The target was an Rrf2 family transcriptional regulator from the FCB group.

Target sequence: MILSQASKYALRATIHLARHADEPQLSRDIATSIDVPGQYLAKILQDLARHGVLTSAKGRGGGFSLSHAATDVALLSVVKAIEGKDFGEGCLVGLRECSNDDPCPLHEQWKTIRDALIKMLEQTRLSDLSPSSKLLD

Starting nanobody, numbered sequentially along the chain: QVQLVESGGGLVRPGGSLRLSCAASGSDLDFFLMGWYRQAPGKQRELVARISERGNTNYADSVKGRFTISRDNAKNAVYLQMNSLKPEDTAVYYCNAEAFGDRLHIYWGQGTQVTVSS

Predicted starting complex, target first:
Amino acid sequence: MILSQASKYALRATIHLARHADEPQLSRDIATSIDVPGQYLAKILQDLARHGVLTSAKGRGGGFSLSHAATDVALLSVVKAIEGKDFGEGCLVGLRECSNDDPCPLHEQWKTIRDALIKMLEQTRLSDLSPSSKLLD
Amino acid sequence: QVQLVESGGGLVRPGGSLRLSCAASGSDLDFFLMGWYRQAPGKQRELVARISERGNTNYADSVKGRFTISRDNAKNAVYLQMNSLKPEDTAVYYCNAEAFGDRLHIYWGQGTQVTVSS
């Protein structure tokens, strides 16, 4: 599995927030809407807020919202907030001997796959995945 | 505080070339994504080119083959070589960068005017 479950839920939650950018959303309402366990999602939303992807507001009318316009937020930003800024820099299987200084055949193939994944994530913005049409239900 | 400082804009004839430069100052943040956007009068800001810390590039279809983005990670700088310029390339060009410190930071430059005219 290339993306962690936490990253997948983070992407689904931020896409939902991009579709509902007019008002902050409560954690439980997001969880219900995207069918994610509530306690698990609450933790993910707090991580995203800590990393500046989301803003949280207290009190009545509060909740979570995107800190930046959906046109400005790459999927890579969301994934790196969950996985860390070094996401995509390691070897496929964690072998220390598989490096640029001592490459093996898998090193070059993994590098190609990884670079394609990173390119896709950086080229795609939240606004690209948050259509307003009900036809996508 | 991080500031993106753009340079290299100006007036050029169709078919000419310009090289835009953008350097980050005021922080040790590692930018994982840097790029150029442009905005013509009365239009929305649009992507021109982006480059990741690993060198992966993305170009708008309208500039492919004419523009080349590159970066210097040690300086947190990004460059845009613009060749075969057309009047349609006339716009304010903005540098953009994304980085993590304690949180996600998205920065924009003030913009530099590029005018392609006879």
């Amino acid at each position: 599995m290339i993306l962690s479950q936490a990253s997948k839920y983070a992407l689904r939650a931020t896409i939902h927030l991009a579709r509902h950018a007019d008002e902050p959303q409560l954690s439980r309402d997001i969880a219900t809407s995207i069918d994610v366990p509530g306690q698990y999602l609450a933790k993910i939303l707090q991580d995203l807020a800590r990393h500046g992807v989301l803003t949280s507001a207290k009190g009545r009318g509060g909740g979570f919202s995107l800190s930046h316009a959906a046109t400005d937020v790459a999927l890579l930003s969301v994934v790196k907030a969950i996985e860390g800024k070094d996401f995509g820099e390691g070897c496929l299987v964690g072998l220390r001997e598989c490096s640029n200084d001592d490459p093996c055949p898998l090193h070059e193939q993994w590098k190609t796959i990884r670079d394609a994944l990173i390119k896709m994530l950086e080229q795609t913005r939240l606004s690209d995945l948050s259509p307003s049409s009900k036809l996508l239900d | 505080q991080v500031q993106l400082v753009e340079s290299g804009g100006g007036l050029v004839r169709p078919g000419g070339s310009l090289r835009l430069s953008c350097a980050a100052s005021g922080s040790d943040l590692d930018f994982f994504l840097m790029g150029w956007y442009r905005q013509a009068p009365g239009k929305q800001r649009e992507l021109v080119a982006r480059i990741s810390e690993r060198g992966n590039t993305n170009y708008a279809d309208s500039v492919k083959g004419r523009f080349t983005i590159s970066r210097d990670n040690a300086k947190n700088a990004v460059y845009l070589q613009m060749n075969s310029l057309k009047p349609e390339d006339t716009a304010v060009y903005y540098c953009n960068a994304e980085a993590f410190g304690d949180r996600l930071h998205i920065y924009w430059g003030q913009g530099t005017q590029v005018t392609v005219s006879s």

All structures and effects on binding described here were computed, and none was measured.

## Candidate 1: position 104

Under the replacement of leucine 104 with valine, the binder's predicted affinity fell sharply. In CDR3, Leu104 had made a backbone-to-backbone hydrogen bond with target His51 and rested against target Gly52, Val53 and Ser77. The valine variant could not be placed reliably on the target. A shorter side chain, branched close to the backbone, may have been unable to fill the same space.

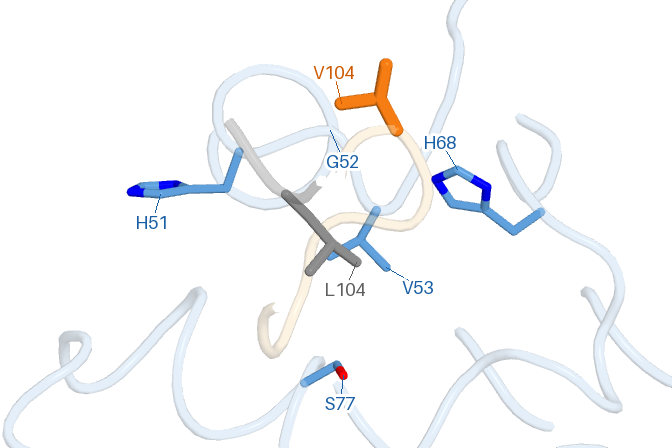
Leucine 104 to valine, laid onto the parent pose near target His51, Gly52, Val53 and Ser77, with the old side chain gray, the new one orange and target residues blue. Only one of the repeated predictions is pictured each time, with dashes for its possible hydrogen bonds; a bond that most other predictions lack is treated as absent in the text.

## Candidate 2: position 50

The affinity prediction for arginine 50 to asparagine was a steep decline from the parent sequence. Arg50, in CDR2, had hydrogen-bonded to the backbone of target Glu122 and lain against target Arg125 despite their shared positive charge. No dependable binding pose emerged with asparagine. In this parent, the interface may have relied on arginine's long reach.

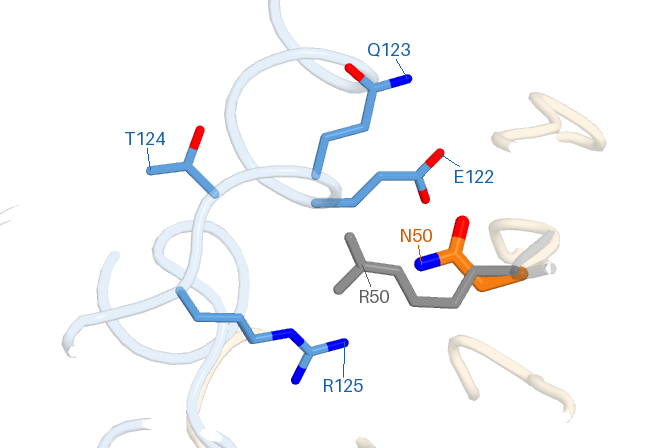
Arginine 50 to asparagine, laid onto the parent pose near target Glu122 and Arg125.

## Candidate 3: position 105

The binder with histidine 105 changed to arginine was expected to bind far less avidly than the parent sequence. His105, in CDR3, had no consistent contact with the target, yet the variant's position on the target became uncertain. The contacts did not explain this loss.

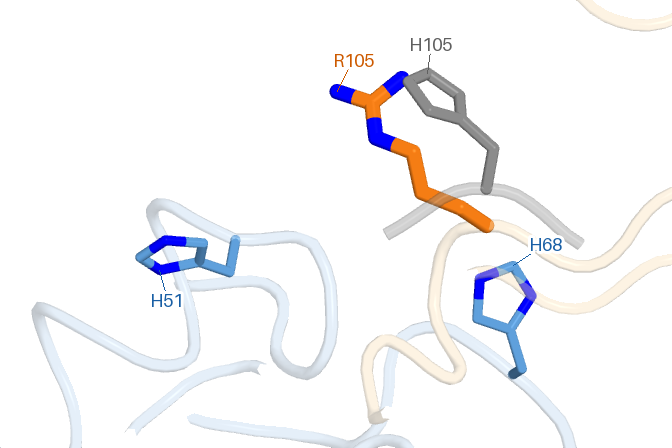
Histidine 105 to arginine, laid onto the parent pose near target His51 and His68.

## Candidate 4: position 104

Put simply, changing leucine 104 to arginine made the modelled binder stick much less tightly. As with valine, no reliable pose remained. Arginine brought a long, charged side chain to where leucine had lain against target Gly52, Val53 and Ser77. Together, the two results suggested that this CDR3 position needed leucine's shape as well as its nonpolar character.

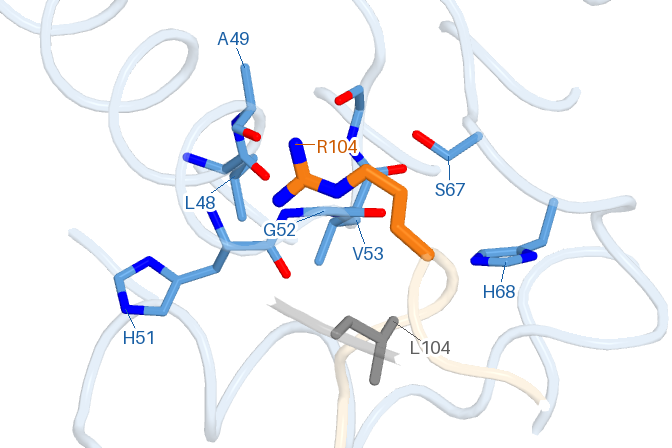
Leucine 104 to arginine, laid onto the parent pose near target His51, Gly52, Val53 and His68.

## Candidate 5: position 29

When leucine 29 was replaced with glutamate, the binder became a much tighter predicted partner for the target. Neither residue at this CDR1 position touched the target consistently, but contacts shifted elsewhere. Binder Tyr37 gained a hydrogen bond to the backbone of target Thr71, binder Asn56 settled against target Lys119, and the backbone of binder Thr57 hydrogen-bonded to target Gln123. Binder Arg50 lost its bond to target Glu122, while binder Arg54 and Glu98 lost salt bridges with target Glu89 and Arg125, respectively.

The benefit appeared indirect, perhaps arising because a charged residue in place of a hydrophobic one changed how CDR1 sat. This candidate became the parent sequence.

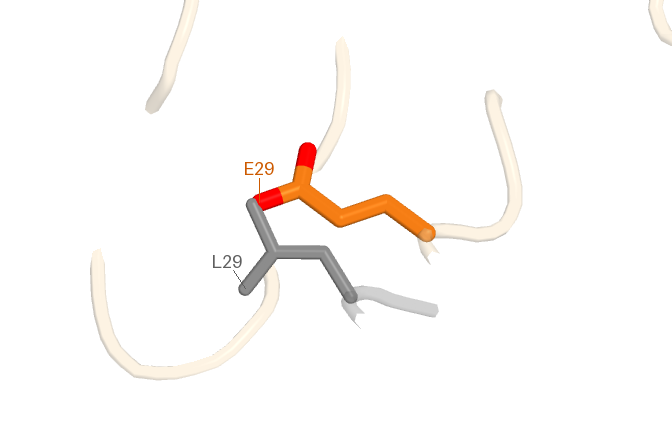
Leucine 29 to glutamate, with no target residue near enough to be drawn.

## Candidate 6: position 32

With phenylalanine 32 changed to tyrosine, computed affinity moved downward. Phe32, in CDR1, had packed against target Leu76 and Lys80. Tyrosine kept the Leu76 contact and hydrogen-bonded to target Ser77, while binder Glu98 lost its own bond to that serine. Glu98 regained its salt bridge with target Arg125, but binder Tyr37 lost its bond to target Thr71 and binder Arg45 its salt bridge with target Asp72. A hydroxyl on the end of a rigid ring may have pushed the interface out of register.

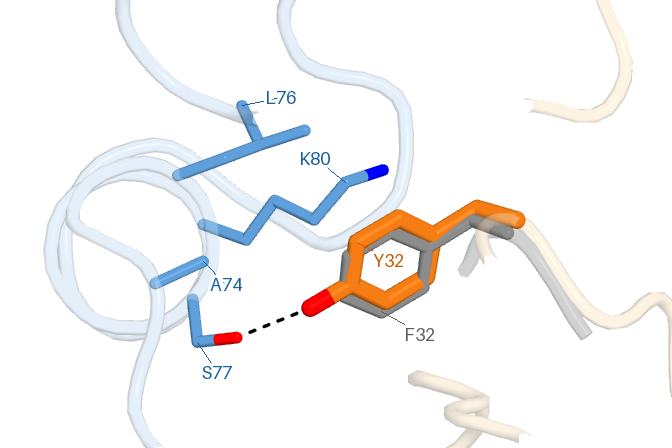
Phenylalanine 32 to tyrosine, beside target Leu76, Ser77 and Lys80.

## Candidate 7: position 32

The affinity prediction for phenylalanine 32 to glutamine showed no real departure from the parent sequence. Glutamine traded the ring's packing on target Leu76 and Lys80 for hydrogen bonds to target Ser77 and Lys80. An aromatic residue was therefore dispensable, and a flexible amide seemed to reach these polar partners without the disturbance seen with tyrosine. The parent kept Phe32.

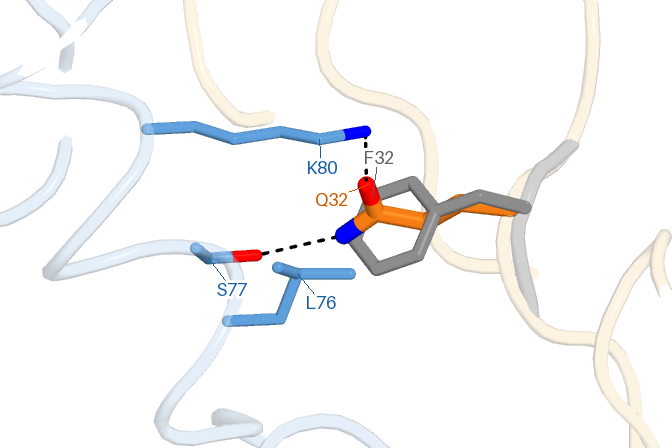
Phenylalanine 32 to glutamine, beside target Leu76, Ser77 and Lys80.

## Candidate 8: position 50

The binder with arginine 50 changed to asparagine, now alongside Glu29, was expected to bind more avidly than the parent sequence. In this background, Arg50 only grazed target Asp72, Ala74, Glu122 and Arg125, and asparagine made similarly faint contact with the last two. Binder Glu98 recovered its salt bridge with target Arg125, while binder Phe32 slipped off target Lys80.

The same replacement had been very costly in candidate 2. With Arg50 no longer bonded to Glu122, removing a positive charge near Arg125 probably cost little and left that residue freer to pair with Glu98. This candidate became the parent sequence.

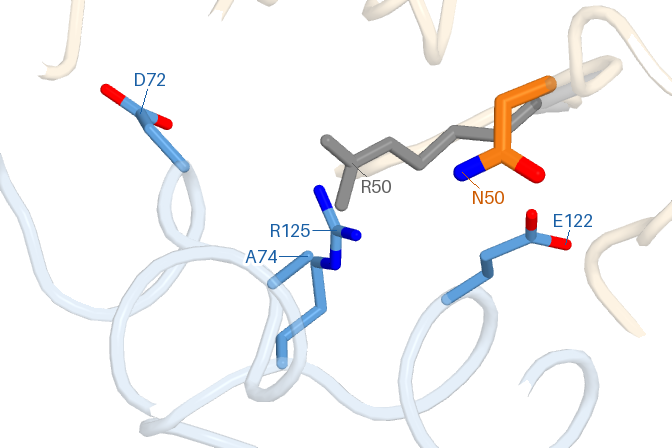
Arginine 50 to asparagine, near target Asp72, Ala74, Glu122 and Arg125.

## Candidate 9: position 104

In short, changing leucine 104 to proline greatly loosened the binder's predicted hold. Leu104 now lay against target Val53, His68 and Ser77 and still shared a backbone hydrogen bond with target His51. Proline gave no trustworthy pose. It lacks leucine's reach, restricts the backbone and has no amide hydrogen to donate, any of which could have upset this part of CDR3.

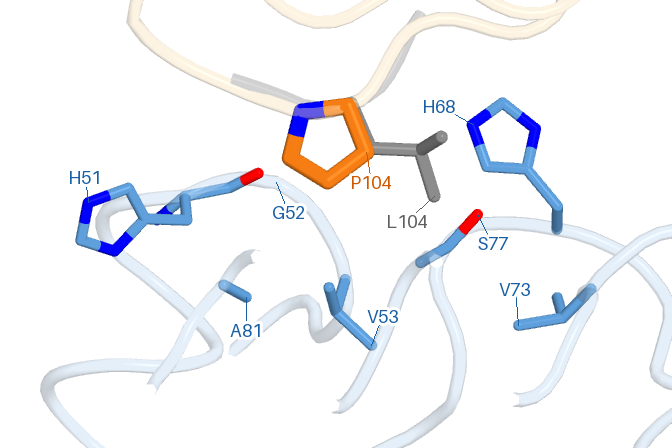
Leucine 104 to proline, laid onto the parent pose near target His51, Val53, His68 and Ser77.

## Candidate 10: position 106

When isoleucine 106 was replaced with proline, the binder became a much looser predicted partner. Ile106, in CDR3, had covered target His68, Asp72 and Val73, whereas proline reached only His68. Binder Leu104 also came away from target Val53, and binder Glu98 lost its bond to target Ser77. Although binder Phe32 returned to target Lys80, the spread of losses suggested that proline had distorted the loop.

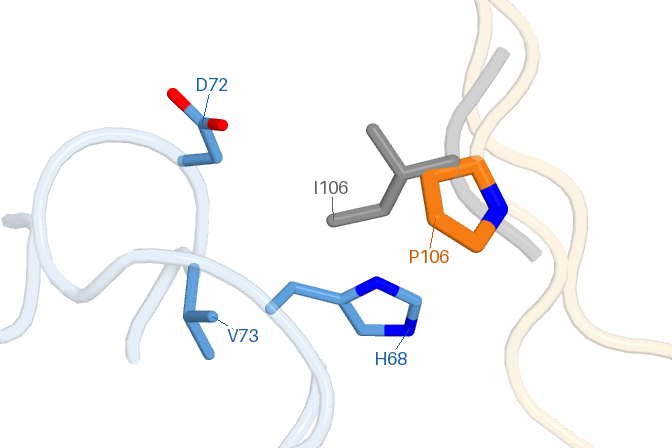
Isoleucine 106 to proline, beside target His68, Asp72 and Val73.

## Candidate 11: position 100

Under the replacement of phenylalanine 100 with leucine, modelled affinity dropped steeply. The CDR3 ring had contacted target His51, Ser77, Lys80, Ala81 and Lys85. Leucine retained only Lys80, and the bond between binder Glu98 and target Ser77 disappeared. Hydrophobicity alone seemed insufficient, since leucine lacked the broad, flat face that had spanned this patch.

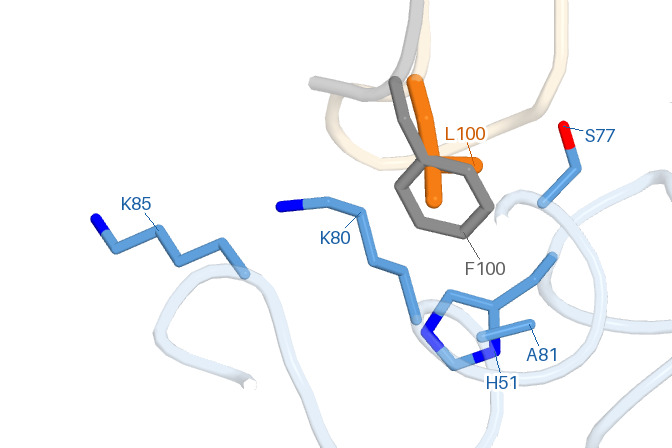
Phenylalanine 100 to leucine, beside target His51, Ser77, Lys80, Ala81 and Lys85.

## Candidate 12: position 56

The affinity prediction for asparagine 56 to aspartate was about level with the parent sequence. Both residues at this CDR2 position rested on target Lys119, but aspartate placed a negative charge near target Glu122. Binder Ser52 lost its hydrogen bond to Glu122, binder Glu98 lost its salt bridge with target Arg125, and binder Leu47 gained packing against that arginine. Attraction to the lysine and repulsion from the glutamate may have roughly cancelled. Asn56 was retained.

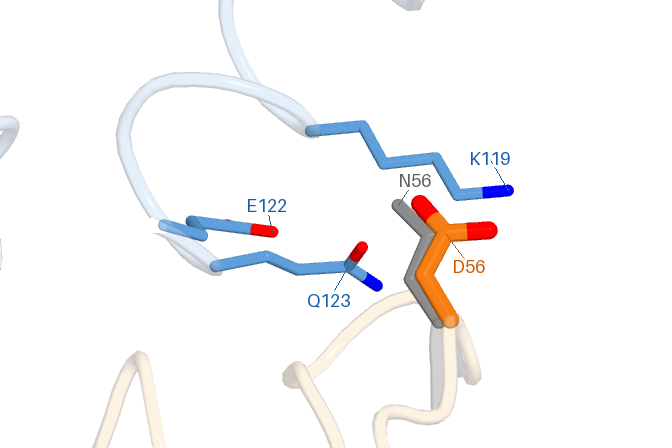
Asparagine 56 to aspartate, beside target Lys119, Glu122 and Gln123.

## Candidate 13: position 102

The binder with aspartate 102 changed to glycine was expected to bind about as avidly as the parent sequence. Asp102, in CDR3, had only brushed target His51, and glycine brushed His51 and Lys85. Binder Phe32 and Glu98 picked up contacts with target Ala74, and binder Arg103 with target Gly52, without a net benefit. The aspartate side chain apparently contributed little, and the parent stayed unchanged.

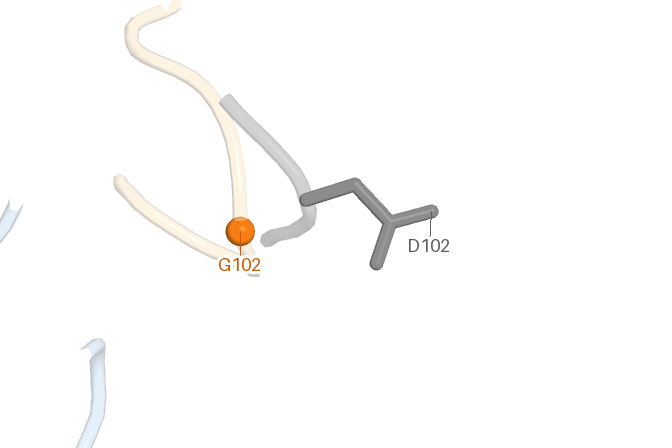
Aspartate 102 to glycine, with no target residue near enough to be drawn.

## Candidate 14: position 100

Put simply, changing phenylalanine 100 to tyrosine made the modelled binder stick far less tightly. Tyrosine stayed against target Lys80, Ala81 and Lys85 and hydrogen-bonded to the Ala81 backbone, but left target His51 and Ser77. Binder Leu33 lost target Glu122, and binder Glu98 lost its salt bridge with target Arg125, which binder Leu47 now touched. Accommodating the hydroxyl probably shifted the ring. Both replacements at this position had given up His51 and Ser77, suggesting that phenylalanine's exact fit mattered.

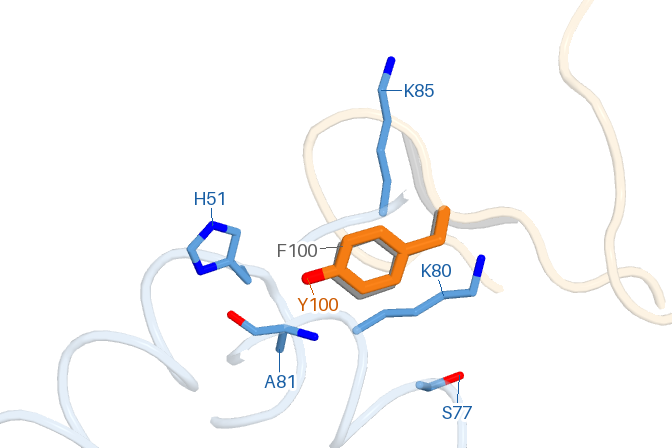
Phenylalanine 100 to tyrosine, beside target His51, Ser77, Lys80, Ala81 and Lys85.

## Candidate 15: position 52

When serine 52 was replaced with leucine, the binder became a far weaker predicted partner. Ser52, in CDR2, had hydrogen-bonded to target Glu122, which leucine could only lean against. Binder Asn50 took up a bond to Glu122 and binder Phe32 regained target Lys80, but binder Tyr37, Asn56 and Glu98 lost their interactions with target Thr71, Lys119 and Ser77, respectively. Because the serine's bond had been lost harmlessly in candidate 12, nonpolar bulk beside the carboxylate was the likelier cause.

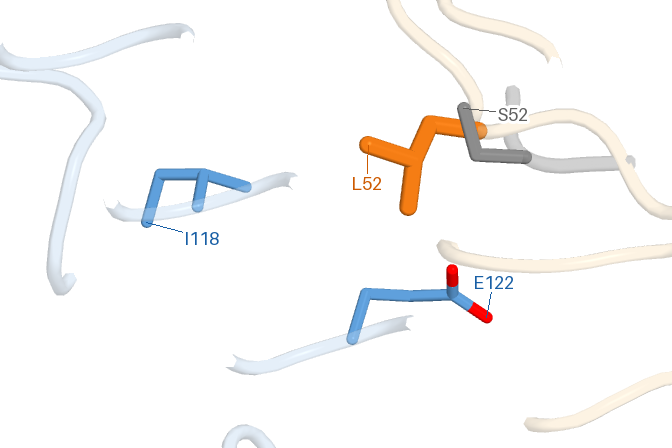
Serine 52 to leucine, beside target Ile118 and Glu122.

## Candidate 16: position 98

With glutamate 98 changed to methionine, computed affinity fell sharply. Glu98, in CDR3, had linked target Ser77 and Arg125 through a hydrogen bond and a salt bridge. Uncharged methionine could not reproduce that pairing, which probably explained why no convincing pose was found.

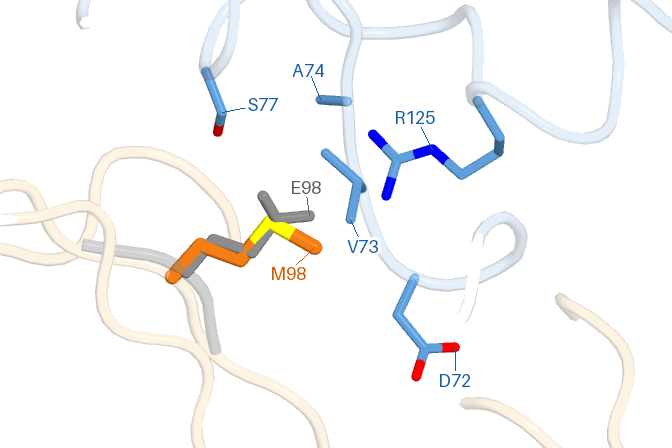
Glutamate 98 to methionine, laid onto the parent pose near target Ala74, Ser77 and Arg125.

## The final design

Candidate 8 was the best overall, carrying leucine 29 to glutamate and arginine 50 to asparagine. Its interface was modelled with confidence, and its predicted binding was far better than that of the starting nanobody.

Final sequence: QVQLVESGGGLVRPGGSLRLSCAASGSDEDFFLMGWYRQAPGKQRELVANISERGNTNYADSVKGRFTISRDNAKNAVYLQMNSLKPEDTAVYYCNAEAFGDRLHIYWGQGTQVTVSS

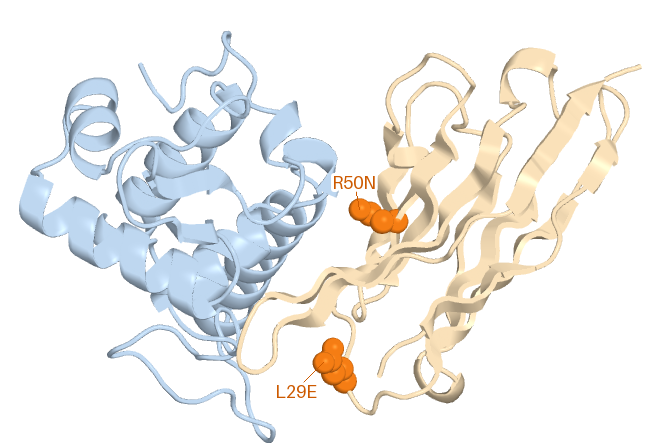
The final complex, with the target pale blue, the binder pale orange and the side chains that differ from the start shown as orange spheres.

## What the predictions favored

The predictions favored a closely fitted CDR3: phenylalanine at 100 across the target patch from His51 to Lys85, leucine at 104 against target Val53, His68 and Ser77 with its backbone bonded to His51, and isoleucine at 106 against target His68, Asp72 and Val73. They also favored glutamate at 98. Every candidate seen to lose its bond to target Ser77 fared worse, whereas its salt bridge with target Arg125 could be spared.

In CDR2, they favored a small polar residue at 52 facing target Glu122, and asparagine at 50 once Glu29 was present. Framework residues Tyr37, Arg45 and Trp108 also engaged target Thr71, Asp72 and Arg125, though they were never varied. Glutamine at 32, aspartate at 56 and glycine at 102 were tolerated.

The changes to avoid were proline at 104 or 106, valine or arginine at 104, leucine at 52 or 100, methionine at 98, and tyrosine at 32 or 100, where a new hydrogen bond did not offset the contacts lost. Positions without steady target contact mattered too: the predictions strongly favored glutamate at 29 and, in the starting sequence, strongly disfavored arginine at 105.